Minibinder variants against excinuclease ABC subunit A

The target was excinuclease ABC subunit A from Alteromonadales.

Target sequence: MKCKLALAFMLTLLFATPAQAREDILTLPLDELLASEDAKQSLLDVPMFFAGQAHPTIKASKEVTTSRKTNAFNKSDEEACRWVMLSALKVLQDAAQNGGYDAVVNIKSNYDHNEFASSTEYQCGAGTFIAGAALKADLVRFED

Starting binder: EIYLYDDGLFSDEAEEMFDGAVKSGFSEEEAIRLLYEEAKRMGGNSDDFIAKFRYKGRDVEIIARKNQ

Predicted complex (target, then binder):
């Protein structure tokens, strides 16, 4: 009797628990991101080269990382991921511009300190309320 | 390795998120809890997630510490 009543009470509490956090790791096409109107409006005129892409000879470099979050509520995972990735890329472009560098090169994902290097795709963590992106890259000056 | 920015939301992004959540039927408590739990688990370069905003005339600050 007591065990069955206690079990029923515990089951009722389990069914009444609040909604849970979500994190889905997505891999999305870079070409669609970079061709989007959102990229045109958000990104600076600082050249970007993703990991594996060819670039001019480097004279000086400085490795940097960034991490961003954005609002994902009432957005598709793809839309939230687009915005958070553009935010992270713009942080790198701003840093290059402010530091007197020519470009950002070797851009790769560093989400949760796990590197994902691709010349065609980017990585994003998508949730119900927020989306996140983390990047590692080099700010560089090219040879004359 | 040089870290450029703290992990976080801008104030207007956080306010938009909470307004949307409440209008969709979440309590403020549920929305705060979900933001906190998602911020704790999502990837980043820092130990802290910080969101500061005004909501219904009150200042709100949410700090999620990933290592605690």
């Amino acid at each position: 009797m007591k065990c069955k009543l206690a079990l029923a009470f515990m089951l009722t509490l389990l069914f009444a628990t609040p909604a849970q956090a979500r994190e889905d790791i997505l891999t999305l096409p870079l070409d669609e991101l970079l061709a989007s109107e959102d990229a045109k409006q958000s990104l600076l005129d600082v050249p970007m080269f993703f990991a594996g892409q060819a670039h001019p000879t480097i004279k000086a470099s400085k490795e940097v990382t960034t991490s961003r979050k954005t609002n994902a509520f009432n957005k598709s995972d793809e839309e939230a991921c687009r915005w958070v990735m553009l935010s992270a890329l713009k942080v790198l472009q701003d840093a290059a511009q402010n530091g007197g560098y020519d470009a950002v090169v070797n851009i790769k994902s560093n989400y949760d300190h796990n590197e994902f290097a691709s010349s065609t795709e980017y990585q994003c963590g998508a949730g119900t309320f927020i989306a996140g992106a983390a990047l590692k890259a080099d700010l560089v000056r090219f040879e004359d | 390795e040089i870290y450029l920015y703290d992990d976080g939301l801008f104030s207007d992004e956080a306010e938009e998120m909470f307004d949307g959540a409440v209008k969709s039927g979440f309590s403020e408590e549920e929305a705060i809890r979900l933001l906190y739990e998602e911020a704790k688990r999502m990837g980043g370069n820092s130990d802290d997630f910080i969101a500061k905003f005004r909501y219904k005339g009150r200042d709100v600050e949410i700090i999620a510490r990933k290592n605690q």

All structures and outcomes described here were predicted by a model rather than measured, and may not reflect real binding.

1. As far as binding the target went, the binder mutations D7E/L35F were predicted to be about neutral. In the starting design, loop residue D7 hydrogen-bonded to target S67 and formed a salt bridge with target K69. The longer glutamate paired with target R68 instead, while position 35 in helix 2 touched target I130 as either leucine or phenylalanine. Trading one charged partner for another plausibly changed little. The starting design remained the incumbent, the best so far.

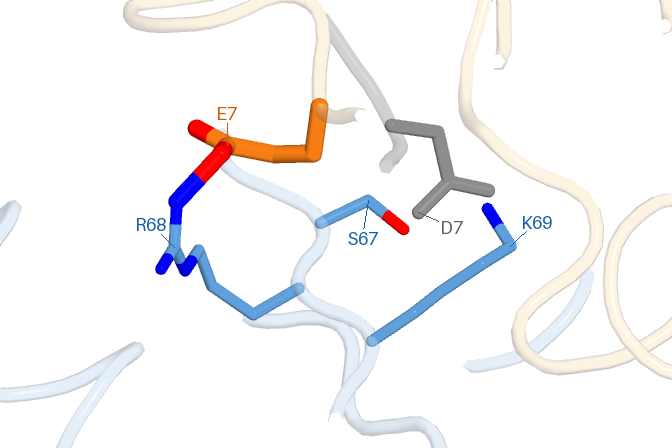
D7E beside target S67, R68 and K69, with the old side chain gray, the new one orange and target residues blue. Dashes in these pictures mark polar contacts in a single prediction; the text counts only contacts that most of the models share.

2. The change was A39M/G44K, and the predicted verdict was stabilizing for binding. In helix 2, A39 had only grazed target I130, whereas methionine rested against it. Loop residue G44 had made only glancing contacts, but lysine formed salt bridges with target E23 and D112 and a backbone hydrogen bond to target H113. Either the added nonpolar contact or the charge pairing could have supplied the gain. This candidate became the incumbent.

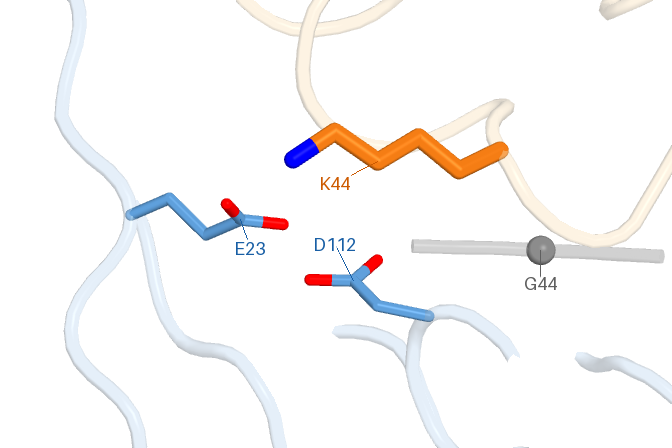
G44K with target E23 and D112, the old binder laid onto the new pose.

3. Binding to the target was modelled for D7T/K44T, and the result was a loss relative to the incumbent. T7 replaced a salt bridge to target R68 with a hydrogen bond. T44 gave up the salt bridges to target E23 and D112 and lay against target S67, K69 and G132. The new neutral contacts apparently did not repay the lost charge pairs, though the cost could not be divided between the two loop positions.

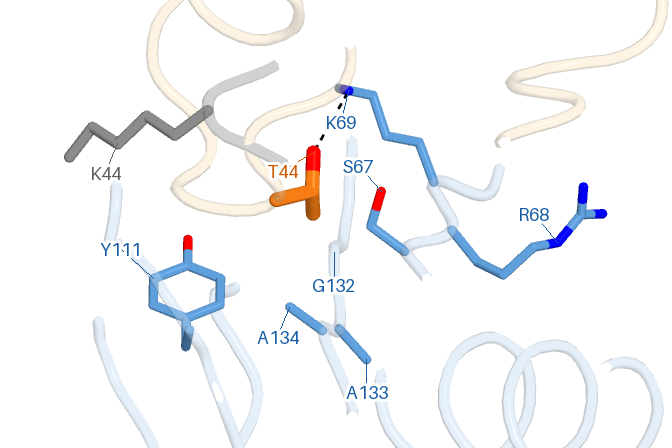
K44T with target S67, K69 and G132, the old binder laid onto the new pose.

4. For binding the target, M17L/F49L was predicted to be beneficial. Leucine at 17, in helix 1, kept methionine's contacts with target N71 and F129. Leucine at 49, in strand 1, stayed against target K69 but no longer reached target I130. Elsewhere, the backbone of binder G43 gained hydrogen bonds to target E23, K69 and Y111. Since neither side chain gained a partner, the benefit may have come from better seating of the binder. Both mutations passed into the new incumbent.

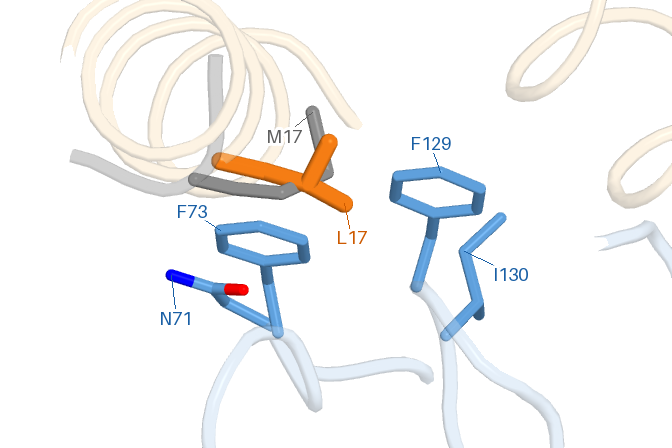
M17L among target N71, F73, F129 and I130.

5. With I2L/L17R, the computed verdict was strongly destabilizing for binding. Near the binder's N terminus, I2 had leaned on target K62, while leucine found no consistent partner. R17 left target N71 and F129 for target F73, and binder E13 lost its hydrogen bonds to target T70 and N71. A long, charged side chain probably suited the site beside the F129 ring poorly, although I2L may have contributed.

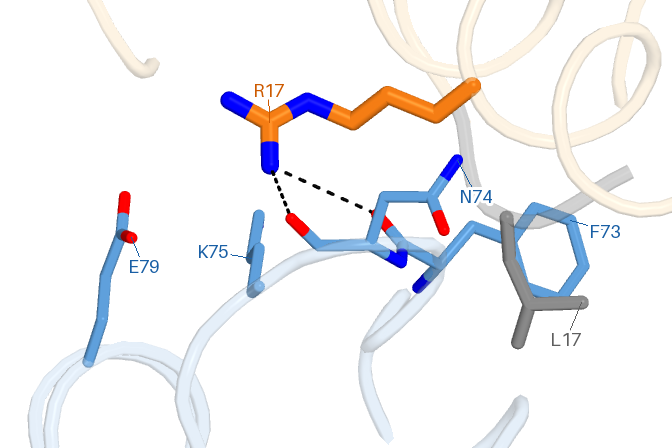
L17R with target F73, N74, K75 and E79, the old binder laid onto the new pose.

6. When binding was modelled for L17N/N45H, the result was a large loss against the incumbent. N17 kept leucine's neighbors and added hydrogen bonds to target N71 and the backbone of target F129. Binder loop residue N45 had hydrogen-bonded to target N110, D112 and H113, but histidine merely brushed target S67 and K69. Losing that network was a plausible cause, as was putting a polar amide in leucine's place.

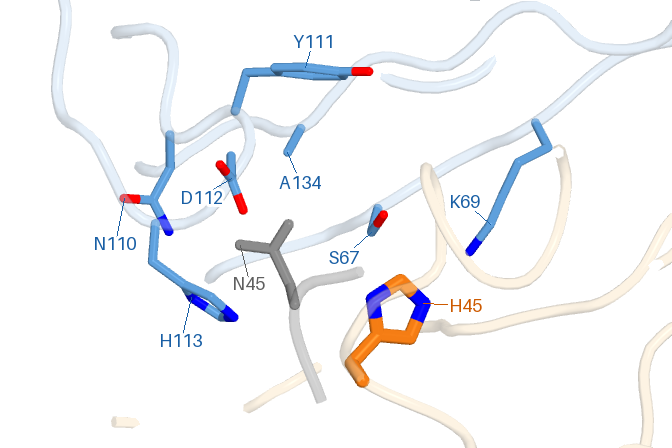
N45H near target S67, K69, N110, D112 and H113.

7. As far as predicted binding went, E1R/E38D was detrimental. Binder E1 had scarcely touched target E63, and arginine made no lasting contact. In helix 2, E38 had hydrogen-bonded to the backbone of target R22, T128, F129 and I130, and aspartate kept all of these partners. The contacts therefore did not explain the loss.

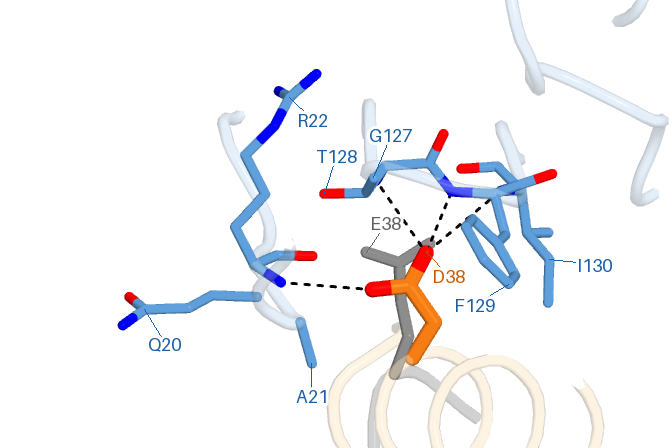
E38D with target R22 and the target loop from G127 to I130.

8. The mutations were Y3S/E13S, and the predicted verdict was destabilizing for binding. Loop position 3 only skimmed target T65 with either side chain. In helix 1, E13 had hydrogen-bonded to target T70 and the backbone of target N71, and serine made neither bond. Its shorter reach was the likelier explanation, though the mutations were not tested separately.

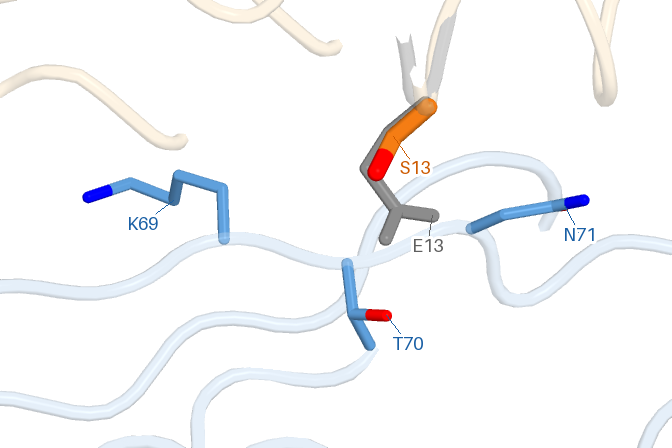
E13S beside target K69, T70 and N71.

9. Binding was computed for I2Y/M42L, and the candidate fell behind the incumbent. Tyrosine at 2 lost isoleucine's contact with target K62 and only grazed target E63 and T65. In the loop after helix 2, leucine at 42 retained methionine's contacts with target E23, I130 and A131 and added target A126. The looser contact at position 2 may have mattered, but so may the branched shape at 42.

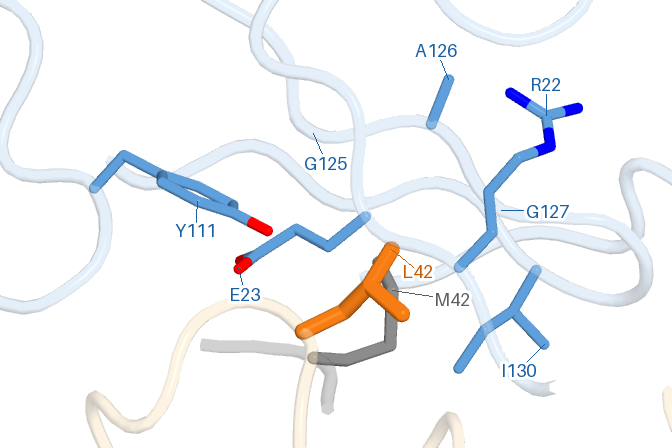
M42L with target E23, Y111, A126 and I130.

10. In terms of binding the target, A21M/L49F was predicted to be beneficial. Binder A21, in helix 1, had touched only target F73, whereas methionine spanned target F73 and F129. Restoring phenylalanine at 49 recovered the contact with target I130 alongside K69. The backbone of binder G8 also gained hydrogen bonds to target R68 and K69. Both larger side chains plausibly covered more nonpolar surface, so neither could take sole credit. This candidate became the incumbent.

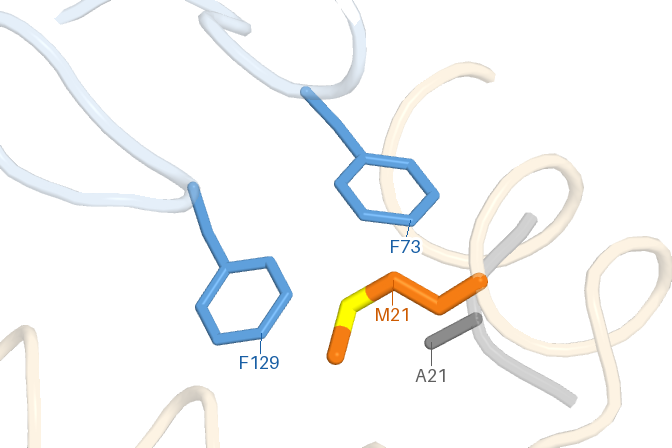
A21M beside target F73 and F129.

11. For L4R/G43Y, the modelled verdict was strongly destabilizing for binding. Binder loop residue L4 had nestled among target V64, V91, L92 and A95 while pairing its backbone with target T65. Arginine kept only a slight touch on T65. Tyrosine at 43 lost glycine's backbone hydrogen bonds to target E23, K69 and Y111. A charge at a hydrophobic patch and a bulky ring in a closely fitted loop could each have been costly.

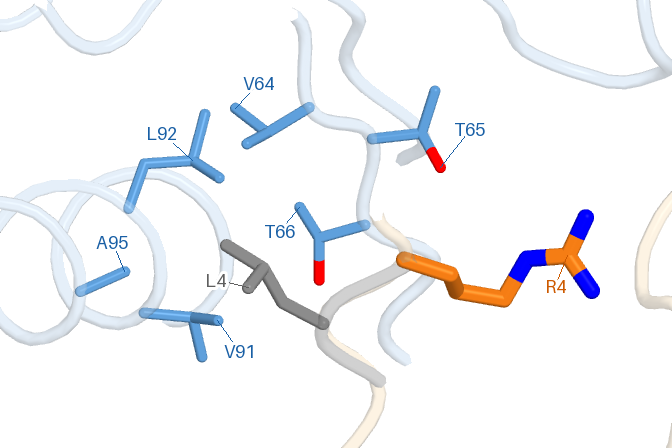
L4R with target V64, T65, V91, L92 and A95.

12. Binding to the target was modelled for I2E/M42I, and the result was a loss relative to the incumbent. E2 preserved the backbone pairing with target E63 and T65 and turned the packing against target K62 into a salt bridge. I42 kept target I130 and A131 and added target E23 and G127. Elsewhere, binder G43 lost its hydrogen bond to target E23. These mixed changes gave no clear reason for the decline, but they showed that a candidate can gain a salt bridge and still fare worse.

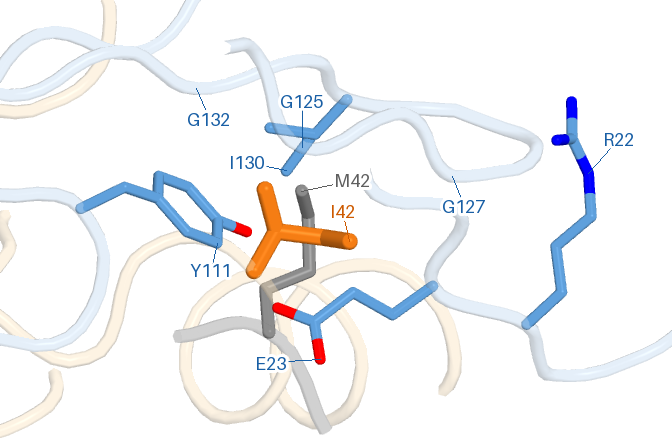
M42I with target E23, Y111, G127 and I130.

13. As far as binding went, L4K/L17H was predicted to be highly detrimental. L4 had occupied the hydrophobic patch around target V64 and V91, and L17 had lain against target N71, F73 and F129. The model could not place this candidate reliably, so its new contacts were unknown. Making two separate nonpolar anchors more polar at once was a reasonable explanation.

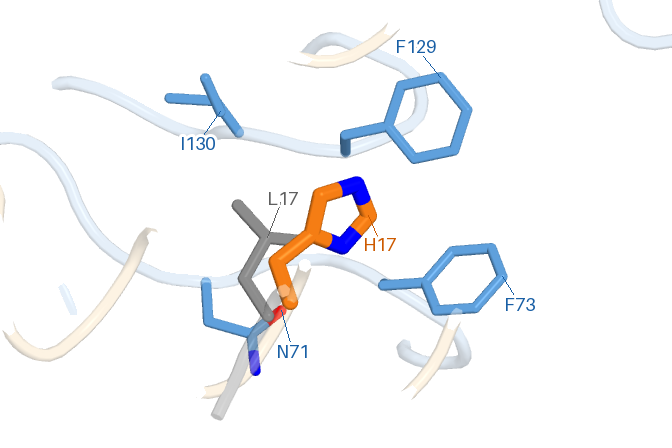
L17H with target N71, F73 and F129, the variant laid onto the earlier design's pose.

14. The change was G8H/M42R, and the computed verdict was strongly destabilizing for binding. Loop residue G8 had used its backbone to hydrogen-bond with target R68 and K69, while histidine held no stable contact. R42 kept target I130, lost A131, and reached target K69 and Y111, hydrogen-bonding to the latter. Position 8 may have needed glycine's flexibility, and a positive charge beside target K69 and I130 may have added to the cost.

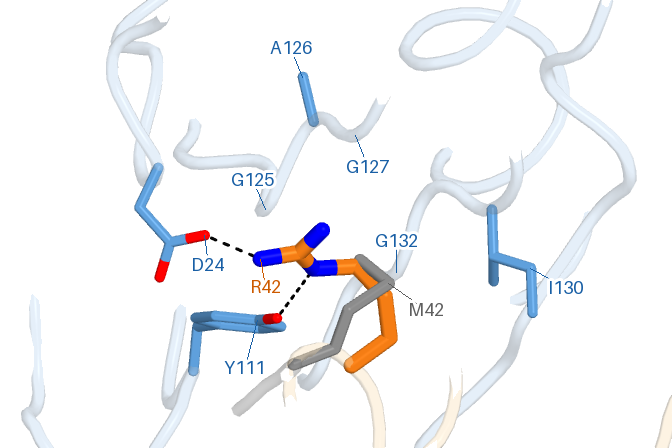
M42R with target D24, Y111 and I130.

15. When binding was computed for E13D/L17F, the result was a large loss against the incumbent. Both helix 1 positions kept their partners: D13 still hydrogen-bonded to target T70, and F17 still met target N71, F73 and F129. Elsewhere, binder F26 lost target F129 and binder M42 lost target A131, while binder E16 gained polar contacts. The larger ring or the shorter acid might have shifted the fit, but the contacts did not account for so large an effect.

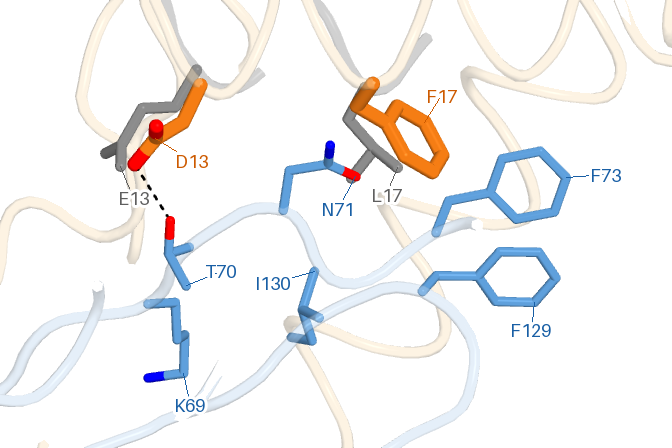
L17F and E13D with target T70, N71, F73 and F129.

16. For binding the target, I2V/F10Y was predicted to be roughly neutral. Valine, beta-branched like isoleucine, maintained the contact with target K62 and the backbone pairing with target E63 and T65. Tyrosine at loop position 10 lost phenylalanine's contact with target R68, and binder G8 lost its hydrogen bonds. Those interactions seemed dispensable here, suggesting that lost G8 bonds alone did not explain candidate 14. The incumbent was retained.

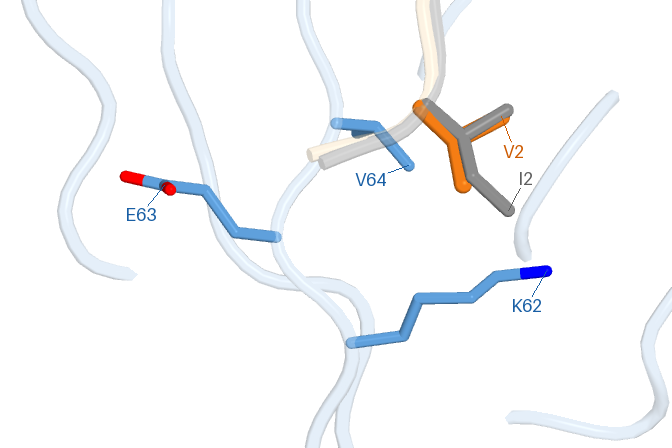
I2V beside target K62, E63 and V64.

17. With F26M/E38Y, the predicted verdict was strongly destabilizing for binding. Methionine at loop position 26 preserved the contact with target F129. E38 had hydrogen-bonded to the backbone of target T128, F129 and I130, whereas tyrosine bonded to that of target R22 and T128. A carboxylate can accept hydrogen bonds from successive backbone amides in a way a bulky phenol cannot, which made E38Y the likelier cause, though it was not isolated.

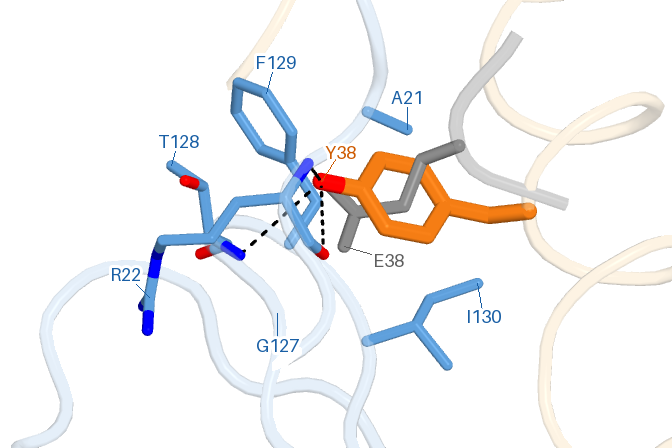
E38Y with target A21, R22, T128, F129 and I130.

18. Binding was modelled for Y5S/L17K, and the candidate fell far behind the incumbent. Binder loop residue Y5 had lain against target R68 and made backbone hydrogen bonds to target T66 and S67, while L17 had met target N71, F73 and F129. No trustworthy arrangement of the new complex emerged. Removing the tyrosine ring and introducing a charge at a largely nonpolar site could both have contributed.

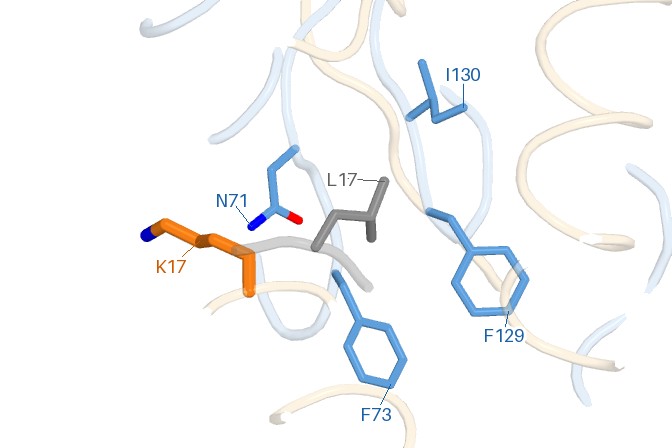
L17K with target N71, F73 and F129, the variant laid onto the earlier design's pose.

The best design of the series was candidate 10, which differed from the start by M17L/A21M/A39M/G44K, position 49 having returned to phenylalanine. It was predicted to bind far better than the starting design, and its interface was modelled with confidence.

Final binder: EIYLYDDGLFSDEAEELFDGMVKSGFSEEEAIRLLYEEMKRMGKNSDDFIAKFRYKGRDVEIIARKNQ

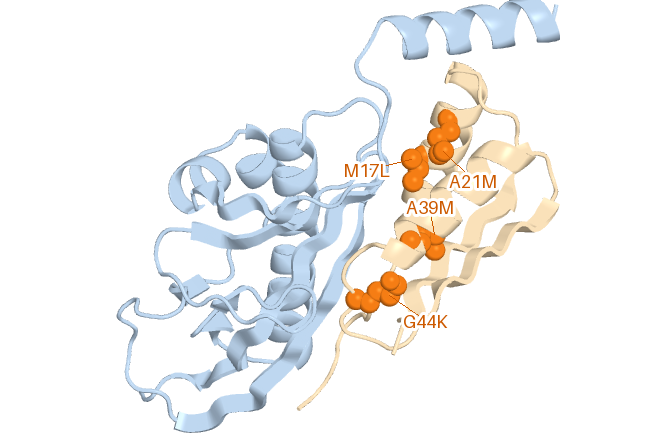
The whole final complex, with the target pale blue, the binder pale orange and the side chains that differ from the start as orange spheres.

The predictions favored a binder that engaged three regions of the target, although paired mutations made each single-position preference an inference. Along the target strand from K62 to N71, they favored backbone pairing through binder positions 2, 4, 5 and 7. That went with isoleucine or valine at 2, leucine at 4 for the patch of target V64, V91, L92 and A95, tyrosine at 5, an acid at 7 near target R68 and K69, and glutamate at 13 for target T70.

Around target F73, F129 and I130, they favored nonpolar side chains of suitable size: leucine at binder position 17 and methionine at 21 and 39, supported by phenylalanine at 26 and 49. Glutamate at 38 supplied hydrogen bonds to the backbone of the target loop from T128 to I130. Toward target E23 and the stretch from N110 to H113, they favored a binder loop with unbranched methionine at 42, glycine at 43, lysine at 44 near the target's acids, and asparagine at 45 for hydrogen bonding.

The predictions disfavored candidates with a positive charge at binder position 4, a charged, polar or aromatic residue at 17, or bulky replacements for the glycines at 8 and 43. They also disfavored those with shorter side chains at 13 or 38, or rings at 38 or 45.